The target is a nucleotidyl transferase of the AbiEii/AbiGii toxin family, from Xanthomonadaceae. Its site is almost entirely helical and mixes aromatic and aliphatic side chains with polar and charged ones. The binder is a nanobody (VHH).

Target sequence: MLALTPEQHALLKLPDPFGFLPKLAAEIRRDLPREVSHLNDQQLLAEVQRSYDHAAFELKLTRLPTLVKWVKFDVVSGGKLRQEPAVDLAIRNAPNPNLAAEDMLASAIAQSYWED

Starting nanobody: QVQLVETGGGLVQPGGSLRLSCTASGYAIDDYNENWVRQAPGKGLEWLSGIKGGTDRTYYVDSVKGRFTISRDNAKNTLYLQMNSLQPDDTAVYFCARSNKLGGILFLVYWGQGTQVTVSS

Folding the sequences together gives this model.
């Protein structure tokens, strides 16, 4: 897997991941403590890093709000969202990967109305 | 390859009825939860209805309860949405979609290309 260099991040106008990802991990711990209670802070940061790298590098998501939302859902899913081949195929091959990801995440919220 | 194709859209007058079909290929439609979703012009996606795989249990958003009925014909591998008492606010592109459960969360992963429904006098 190829990670973006610091220069590549600057050219894409994304925040520096070394500073940004610890802040995102802290936000997840603050806002979703039960969902990630099985992870210590080092493990949570590693999972956030893996989710972000896959989203940015493999799925080609380029919008920061989309990346943040995606990482939160993927971390809460225990990494299952990024590991599903059908998800990867649907987003990576979409004409607009950011929009495809947003639509998929929106569907998850809508399905919360289902009884189990 | 998993594929979903919607048909049956069109123009209908207020108060009218329309039945949408969604034919699945590459899997048995009864094996998964199936859904109808719509997108009105300039609006976001709205989930409407679902039917639970392997069962007859159906679910609806409140705004369509009593007017819309989801059903499935396993022999034809086809999902249906019967829409009655249609109003102009029901104008949208309608999609069928299959749910996949990932880490305890249901996501709509496979979508059809959509069919246009227009309710206008």
């Amino acid at each position: 897997m190829l990670a973006l260099t610091p220069e590549q991040h600057a050219l894409l106008k994304l925040p520096d991941p070394f500073g940004f990802l610890p802040k995102l991990a802290a936000e997840i711990r603050r806002d979703l403590p039960r969902e990630v209670s099985h992870l210590n802070d080092q493990q949570l940061l590693a999972e956030v890093q893996r989710s972000y790298d896959h989203a940015a590098f493999e799925l080609k998501l380029t919008r920061l709000p989309t990346l943040v939302k995606w990482v939160k859902f993927d971390v809460v899913s225990g990494g299952k969202l990024r590991q599903e081949p059908a998800v990867d195929l649907a987003i990576r091959n979409a004409p607009n990967p950011n929009l495809a990801a947003e639509d998929m995440l929106a569907s998850a919220i809508a399905q919360s109305y289902w009884e189990d | 390859q998993v594929q979903l194709v919607e048909t049956g859209g069109g123009l209908v007058q207020p108060g009218g009825s329309l039945r949408l079909s969604c034919t699945a290929s590459g899997y048995a439609i009864d094996d998964y939860n199936e859904n109808w979703v719509r997108q009105a012009p300039g609006k976001g996606l709205e989930w409407l209805s679902g039917i639970k795989g392997g069962t007859d249990r159906t679910y609806y958003v409140d705004s369509v309860k009593g007017r819309f009925t989801i059903s499935r014909d396993n022999a034809k591998n086809t999902l249906y949405l019967q829409m009655n008492s249609l109003q102009p606010d029901d104008t949208a592109v309608y999609f069928c979609a299959r749910s996949n459960k990932l880490g305890g969360i249901l996501f709509l992963v496979y979508w059809g290309q959509g069919t246009q429904v227009t309710v206008s006098s």

Residues are numbered sequentially along each chain, without an antibody scheme. At the outset, the nanobody's CDR3 loop lies across a surface that includes target Phe73, Leu81, Met104 and Gln111, while CDR1, CDR2 and framework Trp47 gather around target Trp114. Each variant is made from, and compared with, the best design so far, called the template. All structures here are computational predictions, and each effect is calculated from the modelled interface rather than measured.

Ile105→Leu, in CDR3, is predicted to impair binding. Isoleucine rests against target Ser77, whereas with leucine the nanobody cannot be placed reliably. The two side chains are isomers, which suggests that the position of the branch matters here.

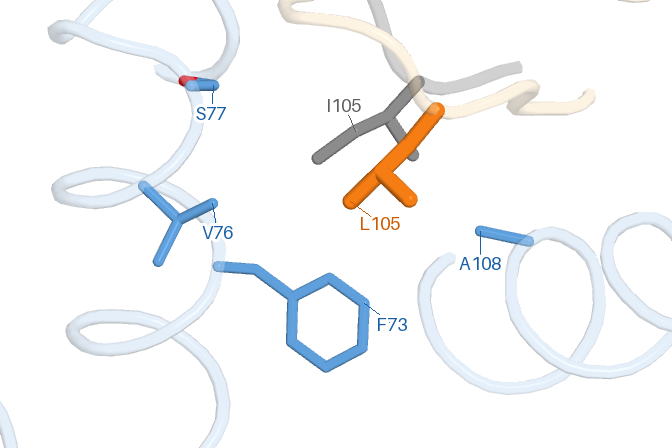
Ile105→Leu near target Phe73, Val76 and Ser77, with the old side chain gray, the new one orange and target residues blue. In every panel, a dashed line is a polar contact in that particular model; the text follows the consensus of the predictions, so the two can differ.

Leu108→Asp, also in CDR3, ranks far worse. The leucine lies against target Ser107 and forms a backbone hydrogen bond to it; the variant has no dependable binding geometry. A carboxylate is costly to remove from water and may be a poor replacement for this nonpolar contact.

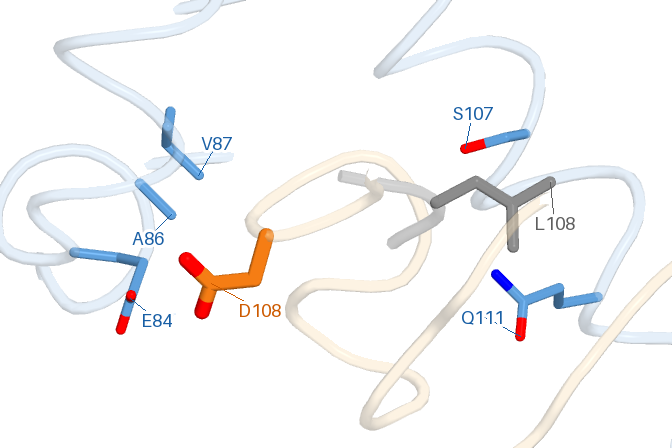
Leu108→Asp, overlaid on the template's pose, near target Glu84, Ser107 and Gln111.

Arg57→Asn, in CDR2, leaves predicted binding essentially unchanged. The salt bridge to target Glu115 disappears, asparagine finds no lasting partner, and binder Asn35 loses contact with target Trp114. These interactions apparently contribute little on balance, and the template is retained.

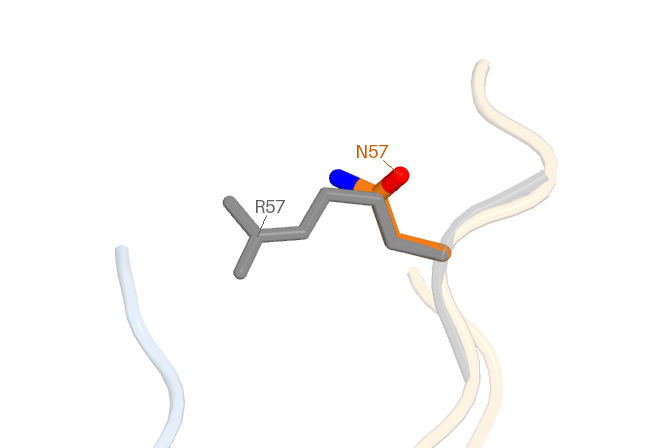
Arg57→Asn, with the template overlaid on the new pose and no target residue close enough to draw.

Leu108→Phe is predicted to destabilize the complex severely. Leucine's contacts with target Ser107 give way to an uncertain placement of the binder. Nonpolar character alone seems insufficient, perhaps because a rigid ring needs more room.

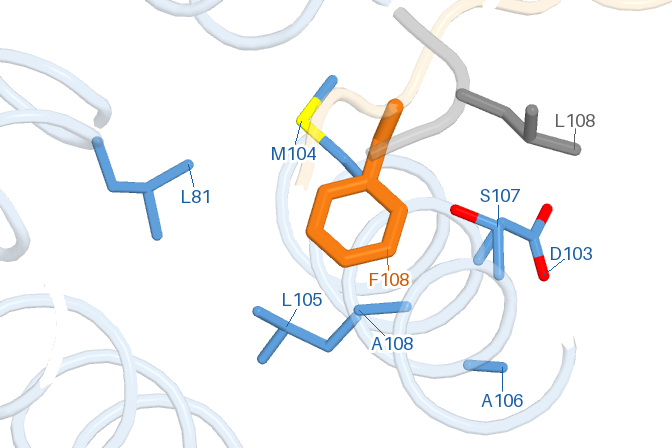
Leu108→Phe, overlaid on the template's pose, among target Leu81, Met104 and Ser107.

With Gly103→Gln, in CDR3, the modelled interface deteriorates sharply. Glycine only grazes target Ser77 and Lys80, so its contacts do not explain why the variant lacks a well-defined complex. The loop may need the small size or backbone freedom of glycine.

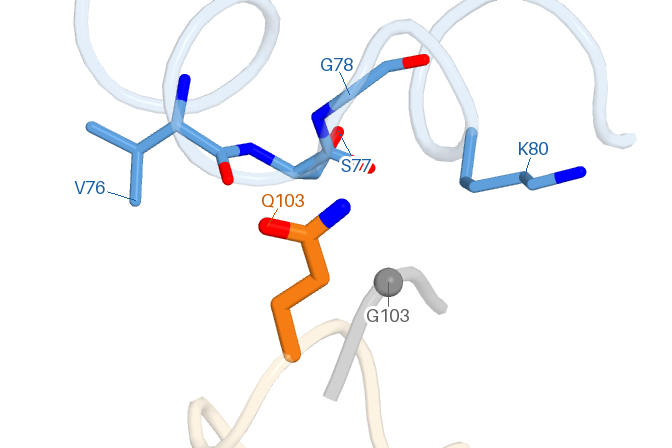
Gly103→Gln, overlaid on the template's pose, beside target Val76, Ser77 and Lys80.

Leu106→Pro, in CDR3, is predicted to improve binding, and this variant becomes the template. Proline preserves both the packing and the backbone hydrogen bond with target Gln111. Elsewhere, binder Asn33 gains a hydrogen bond to target Glu115, while binder Leu108 loses its backbone bond to target Ser107. Proline restricts backbone rotation and may hold the loop in a suitable shape.

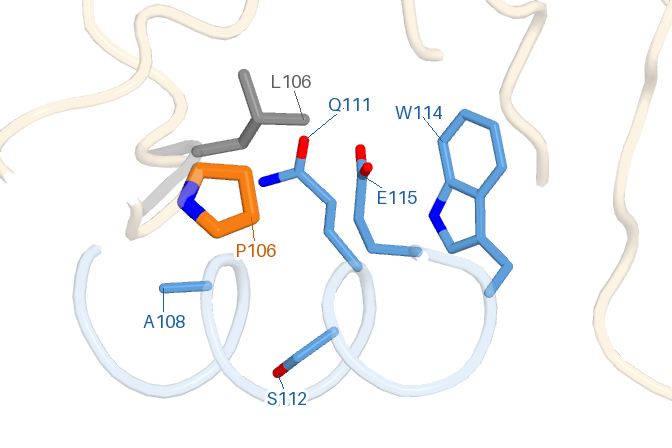
Leu106→Pro beside target Gln111, Ser112 and Glu115.

Leu108→Lys ranks far below the new template. Leucine now touches target Ser107 and Gln111, but with lysine no trustworthy arrangement emerges. The failure of both charges and of an aromatic ring points to a need for a moderately sized aliphatic group.

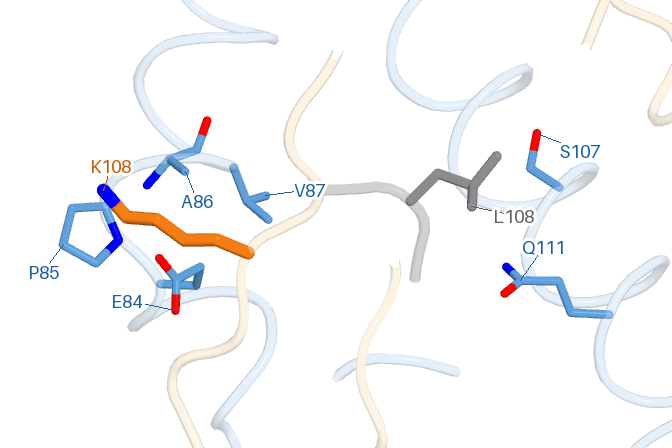
Leu108→Lys, overlaid on the template's pose, near target Glu84, Ser107 and Gln111.

Phe107→Gly, in CDR3, is predicted to impair binding greatly. The ring nestles among target Phe73, Leu81, Met104 and Ala108, and without it the binder's position is unresolved. The substitution probably removes a hydrophobic anchor and may also loosen the loop.

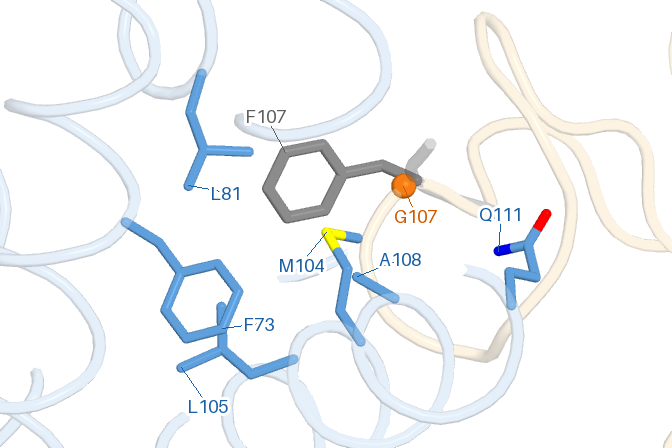
Phe107→Gly, overlaid on the template's pose, among target Phe73, Leu81, Met104 and Ala108.

Tyr59→Phe, in CDR2, ranks about level with the template and is not carried forward. Either ring lies against target Trp114, so the tyrosine hydroxyl appears dispensable.

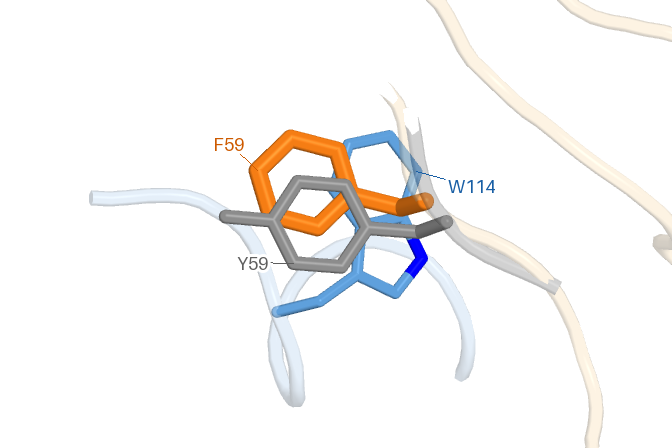
Tyr59→Phe next to target Trp114.

The modelled interface deteriorates with Ser99→Asn, in CDR3. Serine forms a hydrogen bond to target Gln111, which asparagine merely brushes. Hydrogen bonds depend on distance and direction, and the longer amide presumably cannot reproduce the geometry of the hydroxyl.

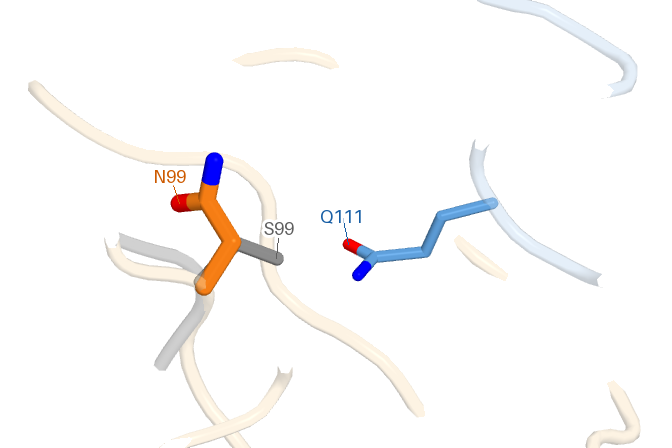
Ser99→Asn next to target Gln111.

Val109→Phe, in CDR3, is predicted to destabilize the complex strongly. Valine fits against target Glu84 and Val87, whereas the phenylalanine variant cannot be positioned with confidence. Crowding by the larger side chain is a plausible cause.

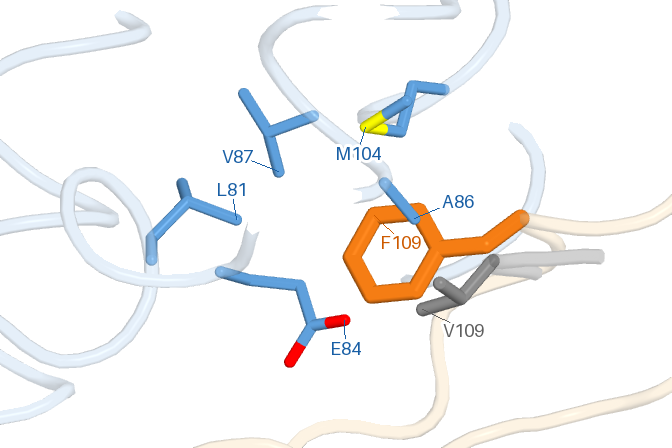
Val109→Phe near target Glu84, Ala86 and Val87.

Lys101→Pro, in CDR3, ranks worse. A glancing contact with target Glu115 is lost, as is the salt bridge from binder Lys52 to that glutamate. Removing a positive charge near the carboxylate, or constraining the backbone at an unsuitable point, could account for the result.

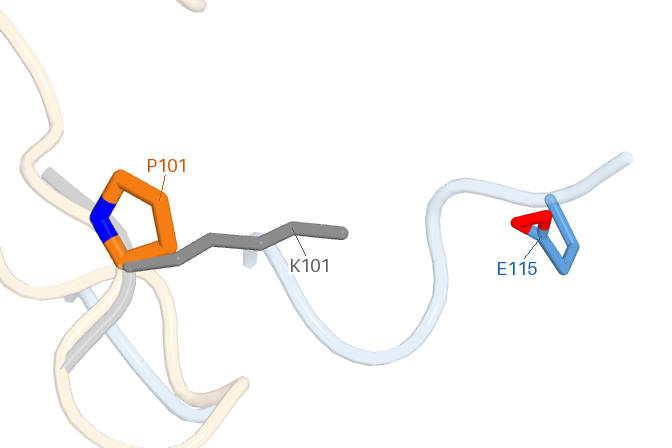
Lys101→Pro near target Glu115.

Lys52→Arg, in CDR2, makes no appreciable difference to predicted binding, and the template keeps lysine. Both residues form a salt bridge with target Glu115, so either cation seems to serve. A new hydrogen bond from binder Tyr59 to the backbone of target Trp114 brings no evident advantage.

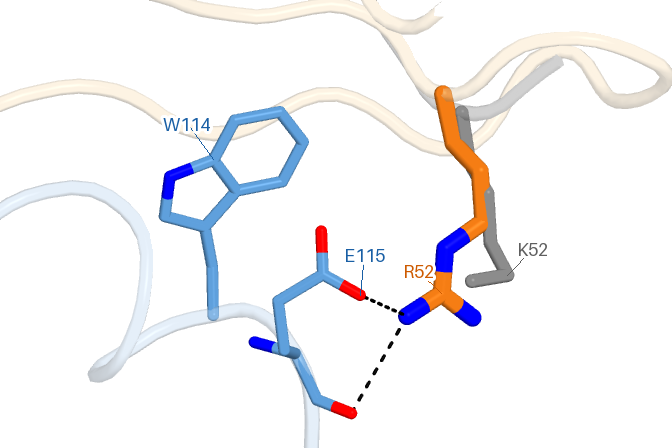
Lys52→Arg beside target Trp114 and Glu115.

Arg57→Ser is predicted to stabilize the complex and is adopted into the template. In this background arginine only skims target Trp114, as does serine, so the local contacts do not explain the gain. The effect may come from adjustments elsewhere: binder Trp47, Lys52 and Pro106 gain packing against target Ser107, Trp114 and Glu115, respectively. In exchange, binder Lys52 loses its salt bridge, and binder Ile105 and Phe107 give up their respective contacts with target Val76 and Phe73.

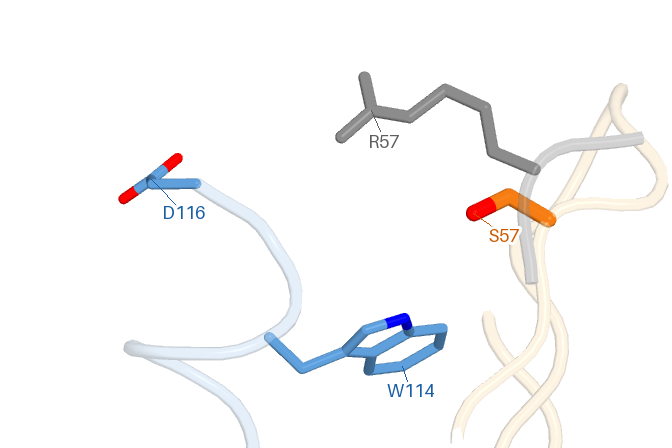
Arg57→Ser near target Trp114 and Asp116.

With Phe107→Lys, the modelled interface deteriorates greatly. In the current template the ring is surrounded by target Trp70, Leu81, Val87, Met104, Leu105 and Ala108; the lysine variant yields no reliable complex. This nonpolar pocket probably offers little to compensate for burying a charge.

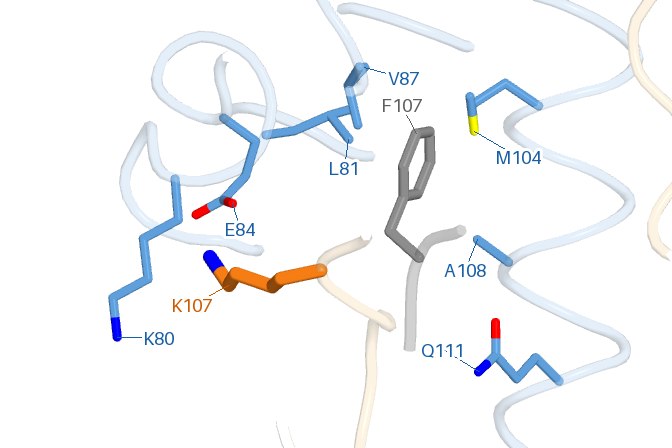
Phe107→Lys among target Leu81, Val87, Met104 and Ala108.

Leu102→Arg, in CDR3, is predicted to impair binding severely. Leucine lies against target Lys80, Leu81 and Glu84, while arginine leaves the binding mode in doubt. Although two of these neighbors are charged, their hydrocarbon segments may join with target Leu81 to form a surface better suited to a nonpolar partner.

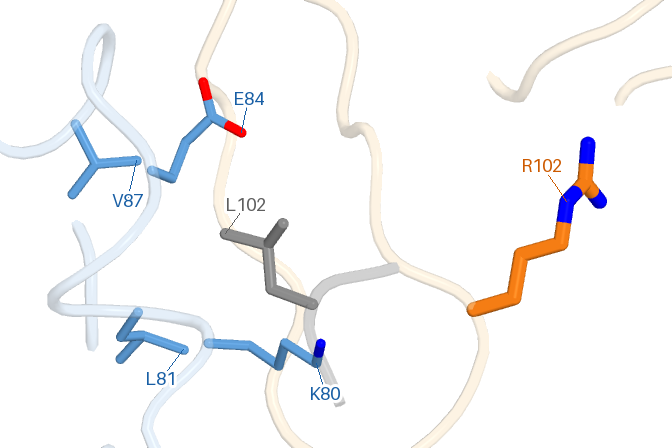
Leu102→Arg, overlaid on the template's pose, beside target Lys80, Leu81 and Glu84.

Leu102→Thr ranks far worse as well. No credible arrangement replaces leucine's packing against target Lys80, Leu81 and Glu84. Threonine is neutral but shorter and more polar, which suggests that the position depends on leucine's reach and hydrophobicity as well as its lack of charge.

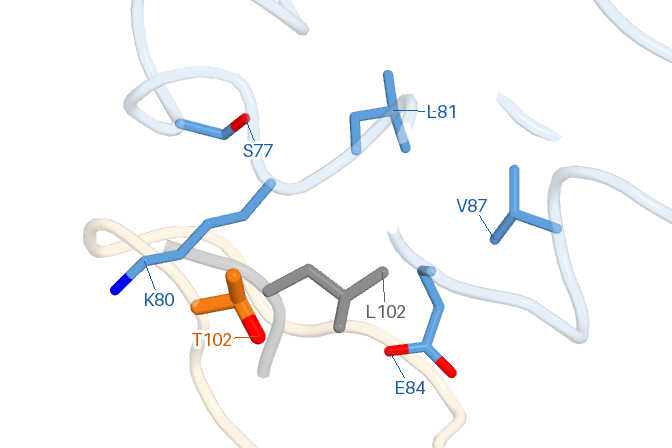
Leu102→Thr beside target Lys80, Leu81 and Glu84.

The best design overall carries Arg57→Ser/Leu106→Pro. It ranks far better than the starting nanobody, and its interface is predicted with moderate confidence.

Final nanobody: QVQLVETGGGLVQPGGSLRLSCTASGYAIDDYNENWVRQAPGKGLEWLSGIKGGTDSTYYVDSVKGRFTISRDNAKNTLYLQMNSLQPDDTAVYFCARSNKLGGIPFLVYWGQGTQVTVSS

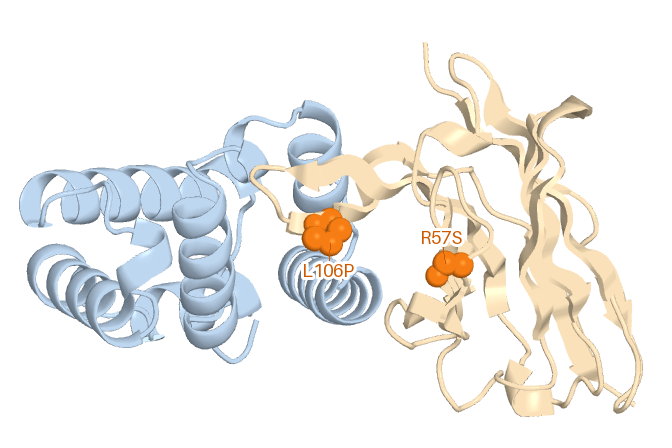
The whole final complex, with the target pale blue, the binder pale orange and the Arg57→Ser/Leu106→Pro side chains as orange spheres.

Against this target, the predictions favor a CDR3 with closely fitted nonpolar side chains. Binder Phe107 supplies an aromatic ring for the pocket around target Leu81, Met104 and Ala108, and binder Leu102 covers the stretch from target Lys80 to Glu84. Around them, the preferred binder residues are glycine at 103, isoleucine at 105, leucine at 108 and the compact valine at 109, even though Gly103 and Leu108 are not among the main contacts of the final model. Target Gln111 provides a polar attachment, best met by the small hydroxyl of binder Ser99 and the backbone of a proline at 106.

Target Trp114 and Glu115 form a second patch, engaged by binder Asn33, Trp47, Lys52, Tyr59 and Lys101, while framework Leu45 meets target Asp103. The CDR2 positions tested are more forgiving: 52 accepts lysine or arginine, 59 accepts tyrosine or phenylalanine, and 57 does well with a small serine and needs no salt bridge. In CDR3, the predictions argue against charge at 102, 107 or 108, added bulk at 99, 103, 108 or 109, smaller side chains at 102 or 107, altered branching at 105, and proline at 101.